Q: The target is a PaaI family thioesterase from a Gemmatimonadota bacterium: MYVSAPVNAFYRPQVSVAPREASIEIDLSPEFHHPLGAAHGSIYFKMLDDAAFFAAASLEREVFLLTASFTIHLFRPVSEGVLRAEGRVLHEGRTQYGAASELFDAQGRRIAAGSGVFLRSRTRLADLEAYRSSAGG

The starting antibody Fv, numbered sequentially along each chain, is: VH: QVQLVQSGAEVKKPGASVKVSCKASGYTLTGYNIHWVRQAPGQRPEWMGWITFYNGETKYSQKFQDRVNLTRDTSASTVFMELINLRFEDTAIYYCIRGGIRAPWGQGTLVTVSS VL: EIVLTQSPLSLPVTLGQPASISCRSSQDVDENDPDDDLNWFQQRPGQSPRRLIYKFSERASGVPDRFSGSGSGTDFTLRISRVEAEDIGVYYCMQKHNLLLTFGQGTRLEIK

Computed backbone of the complex, before any changes:
């Protein structure tokens, strides 16, 4: 479940989903020049985790997925510009999905990478009140 | 579905110039570099350069840097490759490529240089 | 500059049999360097090239698992475990290094 919070006004991703894949793009334009040292680390993780999550979620038709673990590796810093995360499914199991993602700057340089495990939960998508953008959209 | 659609084939005389367009449909190009390569008959693809769509920054191969110019129109999701002072050896299919994992290629634009 | 050398340049194969294509780079390709990447492309007659392998050994979306990439250092191999008629075409290795692209000469795969 993705919950909109007051601080999310600053994070406005463009999301594209296809079977087994997802892409997330955000513009870290000048209005985001607030000191983002720690926030830059958080944004890297969020983009990578979300891209992998949406890739896995593209295959799940019954239940909500939960991130069980997600590990990232940072290759280089970036302070501004457009960032794009590309997610893909690595493994589809009975109770879980393995997925990976990579983060790129606008030139295609690799900024970071991540991988993790997403568990099928007991929460059915059909039983869930329409909190999410798919139900609210 | 990502699709890059290039302008149609061109026939040019030596010394002329050509400008090939490459338009994305179904998405924007904002987060990507767009590469240009050409492929002469029977030859390998040859990299010409790239343009960063959101800010217009370019990089050219040393072979083409004096004759190629890459530009973009952000409102039309389109990039352009201009090659000047055409020679017979410039006869080739010219391709745009969006960067990234999927790396879709345009359908190609045949440029024929003949007298 | 980086040079990629493919062998063989022409590869006749029998349907259902394996095929291997080699690519040698003039410089070490470091799998731990995020600015280095080795790719394989397939170009069917009359079509644009299609990416098969990226990051040395990762299959692109929609690519059958009969295609695999391997290798390290300067030597890389594309393997097709069982050649099908649709596999006819030219195969290129490509190195991306600091955003610059270098292609091999290509290997034409033909059915005997």
């Amino acid at each position: 479940m993705y919950v909109s919070a007051p601080v999310n006004a600053f994070y406005r991703p463009q999301v594209s989903v296809a079977p087994r894949e997802a892409s997330i793009e955000i513009d870290l334009s000048p209005e985001f020049h607030h000191p983002l040292g720690a926030a830059h680390g958080s944004i890297y993780f969020k983009m990578l985790d979300d891209a992998a999550f949406f890739a896995a979620a593209s295959l799940e038709r019954e239940v909500f997925l939960l991130t069980a673990s997600f590990t990232i590796h940072l290759f280089r810093p970036v302070s501004e510009g457009v960032l794009r995360a590309e997610g893909r499914v690595l493994h589809e199991g009975r109770t879980q999905y393995g997925a990976a993602s990579e983060l790129f700057d606008a030139q295609g340089r690799r900024i970071a990478a991540g991988s993790g495990v997403f568990l099928r939960s007991r929460t059915r998508l059909a039983d869930l009140e329409a909190y999410r953008s798919s139900a609210g959209g | 579905q990502v699709q890059l659609v290039q302008s149609g084939a061109e026939v040019k005389k030596p010394g002329a110039s050509v400008k090939v367009s490459c338009k994305a449909s179904g998405y924007t190009l904002t987060g990507y570099n767009i590469h240009w390569v050409r492929q002469a008959p029977g030859q390998r693809p040859e990299w010409m350069g790239w343009i960063t769509f959101y800010n217009g920054e370019t990089k050219y191969s040393q072979k083409f840097q004096d004759r190629v110019n890459l530009t973009r129109d952000t409102s039309a999701s389109t990039v352009f490759m201009e090659l000047i002072n055409l020679r017979f050896e410039d006869t080739a299919i010219y391709y745009c490529i969006r960067g990234g994992i999927r790396a879709p290629w345009g359908q190609g634009t045949l440029v024929t240089v003949s007298s | 500059e980086i040079v990629l050398t493919q062998s063989p340049l022409s590869l006749p194969v029998t349907l259902g049999q394996p095929a291997s294509i080699s690519c040698r780079s003039s410089q070490d390709v470091d799998e731990n360097d995020p600015d280095d990447d080795l790719n394989w492309f397939q170009q069917r007659p009359g079509q644009s090239p299609r990416r098969l392998i990226y990051k040395f050994s990762e299959r692109a979306s929609g690519v059958p698992d009969r295609f695999s990439g391997s290798g390290s250092g300067t030597d890389f191999t594309l393997r097709i475990s069982r050649v099908e008629a649709e596999d006819i075409g030219v195969y290129y290795c490509m190195q991306k290094h600091n955003l610059l692209l270098t292609f091999g000469q290509g290997t034409r795969l033909e059915i005997k």

A: All structures and outcomes here are computed predictions, and none has been tested by experiment.

Q: Does the heavy-chain R102K mutant show enhanced affinity over the starting sequence?

A: No, predicted affinity is comparable. R102, in CDR-H3, forms a salt bridge with target E21, and lysine keeps it. Either positive side chain appears to serve. The starting design remains the parent sequence.

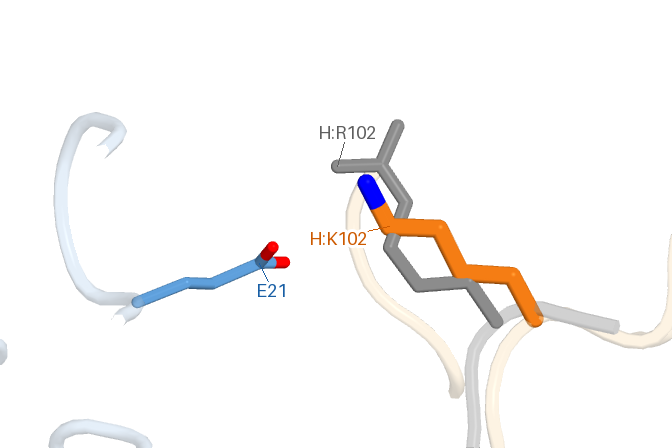
Heavy-chain R102K beside target E21, with the old side chain in gray, the new one in orange and the target's residues in blue. Dashes in these pictures mark polar contacts in a single prediction; the text follows the consensus of the predictions, so the two can differ.

Q: Would heavy-chain T52A be considered an affinity-maturing change?

A: Yes, it is predicted to mature affinity. T52, in CDR-H2, rests against target A106 and Q107, which the smaller alanine only grazes. Nearby, heavy-chain Y54 gains contact and a hydrogen bond with target D27, and heavy-chain E57 settles against Q107. Some contacts go, including a backbone hydrogen bond between heavy-chain N33 and target A106. Trimming the branched threonine may let the loop seat itself better overall. T52A joins the parent sequence.

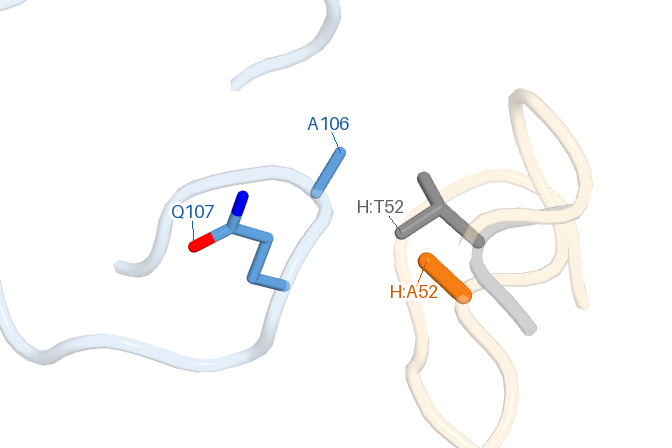
Heavy-chain T52A with target A106 and Q107.

Q: True or false: heavy-chain E57H+I101N makes the antibody a weaker binder.

A: True, it is predicted to become far weaker, with no reliable binding position. In the parent sequence, E57 in CDR-H2 hydrogen-bonds to target Q107. I101 in CDR-H3 lies against target E86, E102 and F104, and its backbone hydrogen-bonds to E86. Histidine may not reproduce the glutamate's bond, and polar asparagine offers less hydrophobic surface than isoleucine. Either could be responsible, and neither is kept.

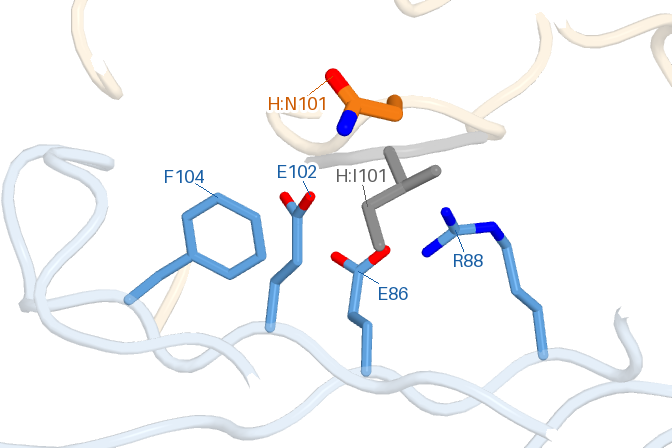
Heavy-chain I101N, laid onto the parent's pose, with target E86, R88, E102 and F104.

Q: Were the antibody to carry heavy-chain I101L plus light-chain L100T, how would it fare?

A: Likely on par with the parent sequence, by prediction. Leucine keeps the isoleucine's contacts with target E86, E102 and F104, as well as the backbone hydrogen bond, which fits an exchange between similar hydrophobic residues. Light-chain position 100, in CDR-L3, makes no lasting target contact as leucine or threonine. The parent sequence stays unchanged.

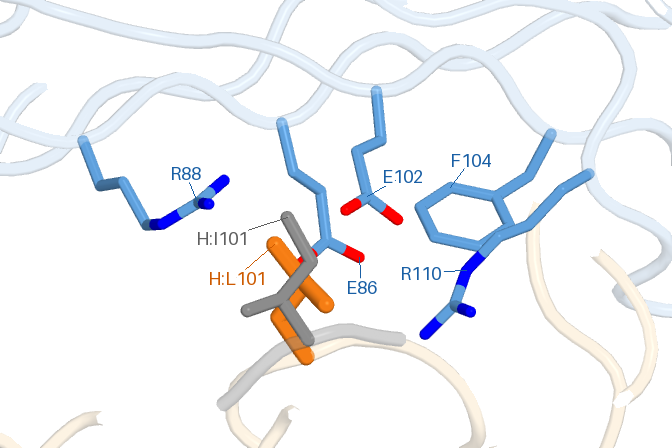
Heavy-chain I101L with target E86, R88, E102, F104 and R110.

Q: How is binding affected by heavy-chain W50S?

A: Very negatively in the prediction, which no longer places the antibody with confidence. W50, in CDR-H2, lies against target Q107. Serine cannot replace that broad aromatic surface, and the missing bulk may also leave neighboring loops less supported. Tryptophan stays.

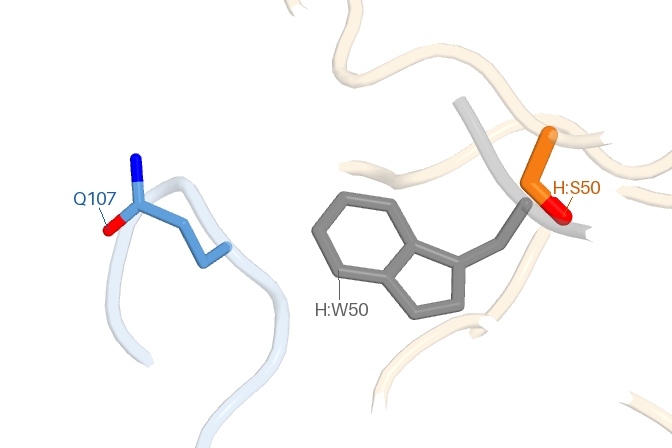
Heavy-chain W50S with target Q107.

Q: Does heavy-chain Y54A plus light-chain P34E compromise recognition of the target?

A: Yes, predicted recognition is severely compromised, and no convincing complex emerges. Y54, in CDR-H2, covers target G81, V82 and A106 and hydrogen-bonds to D27. P34, in CDR-L1, sits against target F75 and R110. Alanine removes the ring and its hydroxyl, while glutamate replaces a rigid, nonpolar residue with a flexible, charged one. Their effects cannot be separated, and both are dropped.

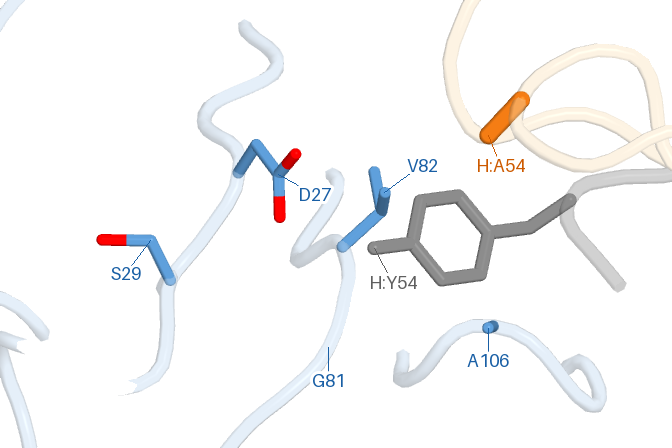
Heavy-chain Y54A with target D27, S29, G81, V82 and A106.

Q: Does the heavy-chain T30R mutant show enhanced affinity over the parent sequence?

A: Yes, predicted affinity is enhanced. T30, in CDR-H1, only brushes target E25 and V82. Arginine is long enough to form salt bridges with E25 and D27, two acidic residues on a target strand. That charge pairing probably outweighs the contacts lost between heavy-chain Y54 and target D27 and between light-chain K55 and target R88. The parent sequence now carries T30R+T52A.

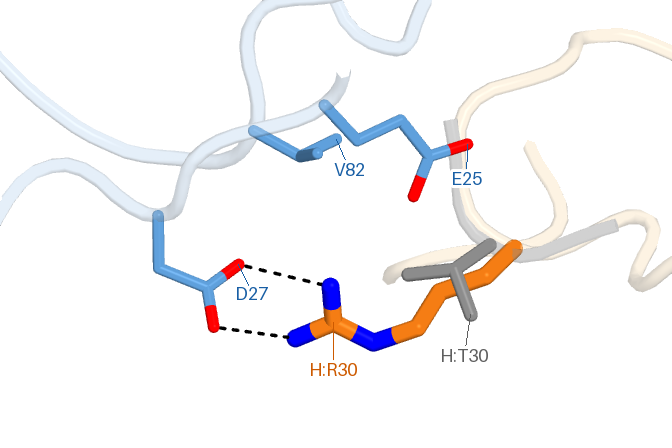
Heavy-chain T30R with target E25, D27 and V82.

Q: Would heavy-chain E57L plus light-chain D37Y count as affinity-maturing?

A: No, it sharply erodes predicted affinity and leaves the binding position uncertain. Leucine cannot make the side-chain hydrogen bond that E57 has with target Q107. D37, in CDR-L1, has no persistent target contact in the parent sequence, though a bulky tyrosine could crowd its surroundings. Both mutants that replace E57 fare badly, which suggests it matters, but each carries a second substitution. Neither change is kept.

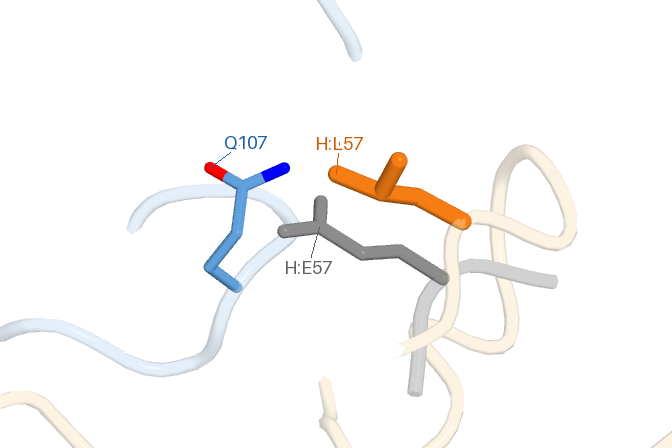
Heavy-chain E57L with target Q107.

Q: True or false: light-chain L99Y makes the antibody a weaker binder.

A: True, it is modelled as much weaker, without a dependable docked arrangement. L99, in CDR-L3, nestles against the target loop at Q107, G108 and R109. Tyrosine is longer and more rigid, and may not fit so close to that loop's backbone. Leucine stays.

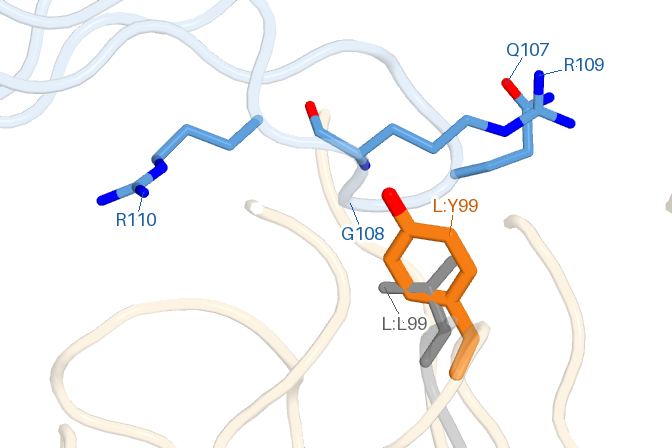
Light-chain L99Y with target Q107, G108, R109 and R110.

Q: If the antibody carried heavy-chain N33P+G99T, how would it fare against the target?

A: Likely better than the parent sequence, according to the prediction. N33, in CDR-H1, touches target Q107 and hydrogen-bonds to its backbone. Proline gives up that bond but lies against both Q107 and G108. In CDR-H3, G99 skims target E86, whereas threonine skims R84.

Elsewhere, heavy-chain Y32 gains a hydrogen bond to target E86, and heavy-chain A52 closes on A106. Heavy-chain I101 trades target E102 and F104 for E21, and light-chain Y54 loses some contact with R88. Both substitutions restrict backbone freedom and might steady the loops, but neither can be credited alone. Both enter the parent sequence.

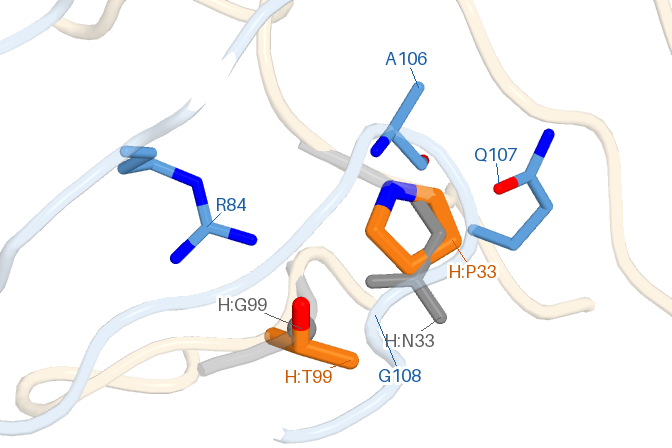
Heavy-chain N33P+G99T with target R84, A106, Q107 and G108.

Q: What does heavy-chain I101L alone do to binding?

A: Not much, as predicted. Leucine preserves the contacts with target E21 and E86 and the backbone hydrogen bond to E86. It also reaches target R88, while heavy-chain A52 slips away from Q107. Again the position appears to accept either hydrophobic isomer. The parent sequence retains isoleucine.

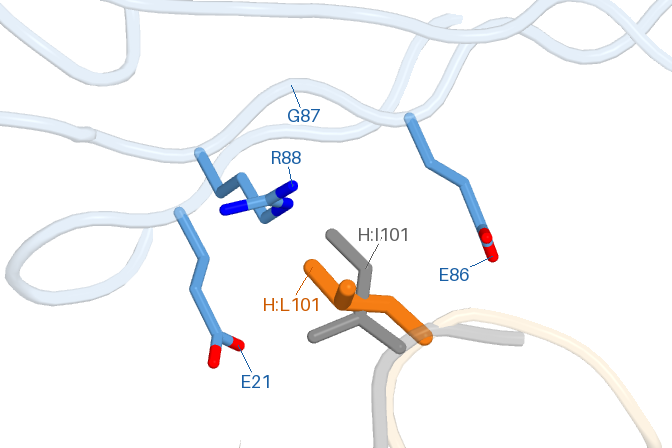
Heavy-chain I101L with target E21, E86, G87 and R88.

Q: Does heavy-chain N55D compromise recognition of the target?

A: No, predicted recognition is essentially unaffected. N55, in CDR-H2, has only glancing contact with target Q107, and aspartate forms a hydrogen bond to it. The bond may merely repay the cost of pulling water away from a charged group. N55D is not carried forward.

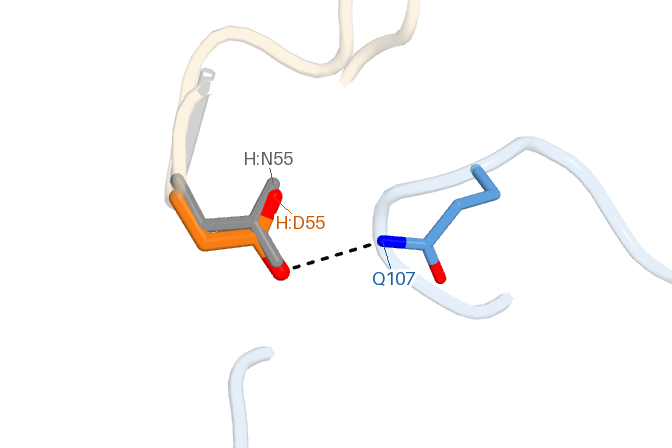
Heavy-chain N55D with target Q107.

Q: Does the light-chain K55Q mutant show enhanced affinity over the parent sequence?

A: No, computed affinity is comparable. K55, in CDR-L2, forms a salt bridge with target E102 but sits near the positive R88. Glutamine removes that like-charge pairing and hydrogen-bonds to E102 instead, so the relief and the lost salt bridge plausibly cancel. Contacts of heavy-chain A52 with target Q107 and light-chain P34 with target R110 also lapse. Lysine stays.

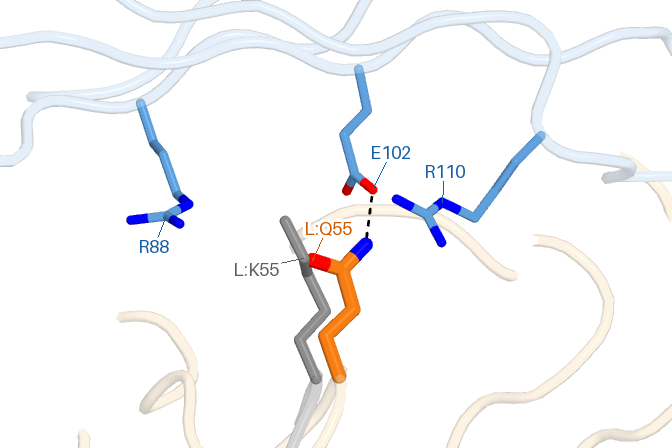
Light-chain K55Q with target R88, E102 and R110.

Q: Would light-chain K96D be an affinity-maturing change?

A: No, it erodes predicted affinity. K96, in CDR-L3, just reaches target G108, and aspartate makes no stable contact. Light-chain D37 gains a salt bridge with target R110, but light-chain P34 loses its contact with R110, and heavy-chain I101 loses target E21. The lysine's faint contact hardly explains the decline, so the charge reversal may act by shifting neighboring loops. It is not kept.

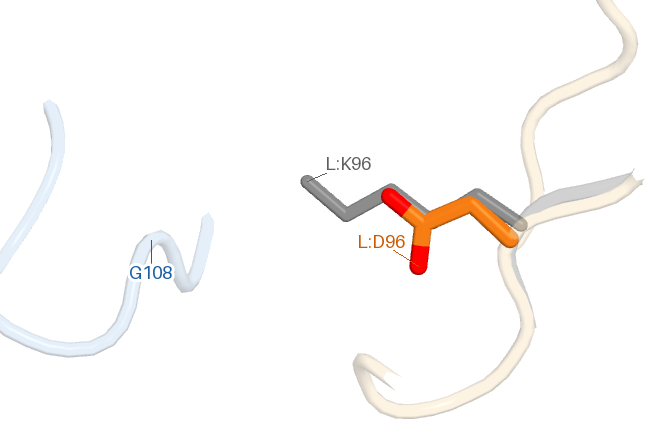
Light-chain K96D with target G108.

Q: Which design comes out best overall?

A: It is heavy-chain T30R+N33P+T52A+G99T with the original light chain. It is predicted to bind far better than the starting design, with a confidently modelled interface.

Its sequence is: VH: QVQLVQSGAEVKKPGASVKVSCKASGYTLRGYPIHWVRQAPGQRPEWMGWIAFYNGETKYSQKFQDRVNLTRDTSASTVFMELINLRFEDTAIYYCIRTGIRAPWGQGTLVTVSS VL: EIVLTQSPLSLPVTLGQPASISCRSSQDVDENDPDDDLNWFQQRPGQSPRRLIYKFSERASGVPDRFSGSGSGTDFTLRISRVEAEDIGVYYCMQKHNLLLTFGQGTRLEIK

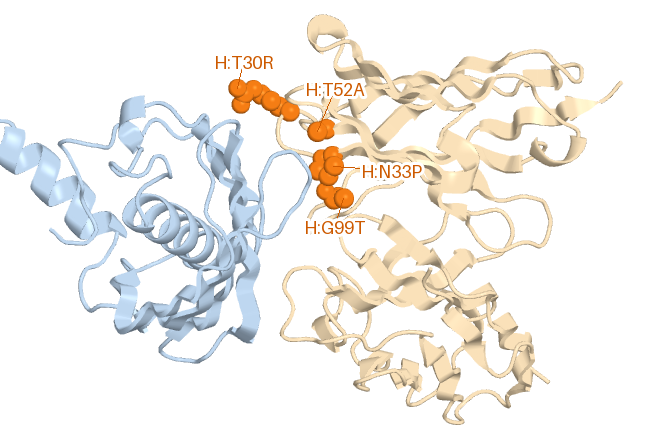
The whole final complex, with the target in pale blue, the antibody in pale orange and the side chains that differ from the start as orange spheres.

Q: What does this target want from a binder?

A: The predictions favor a close fit around the target loop from A106 to R109. That means a large aromatic at heavy-chain 50, a small residue at heavy-chain 52 and leucine at light-chain 99. Heavy-chain P33 and T99 are favored as a pair. Heavy-chain E57, bonding to target Q107, heavy-chain Y54, covering G81 and V82, and light-chain P34, against F75 and R110, look worth keeping, though they are changed only in combinations.

On the target's strands, the predictions favor matched charges: arginine at heavy-chain 30 for E25 and D27, and arginine or lysine at heavy-chain 102 for E21. Heavy-chain 101 suits isoleucine or leucine beside target E86, and light-chain 55 accepts lysine or glutamine beside E102. Light-chain D35 and E58 pair with target R76 and R88, though their importance is untested.

The changes to avoid are shrinking heavy-chain W50 to serine, enlarging light-chain L99 to tyrosine and reversing the charge of light-chain K96. An extra hydrogen bond to target Q107 does not by itself bring a predicted gain.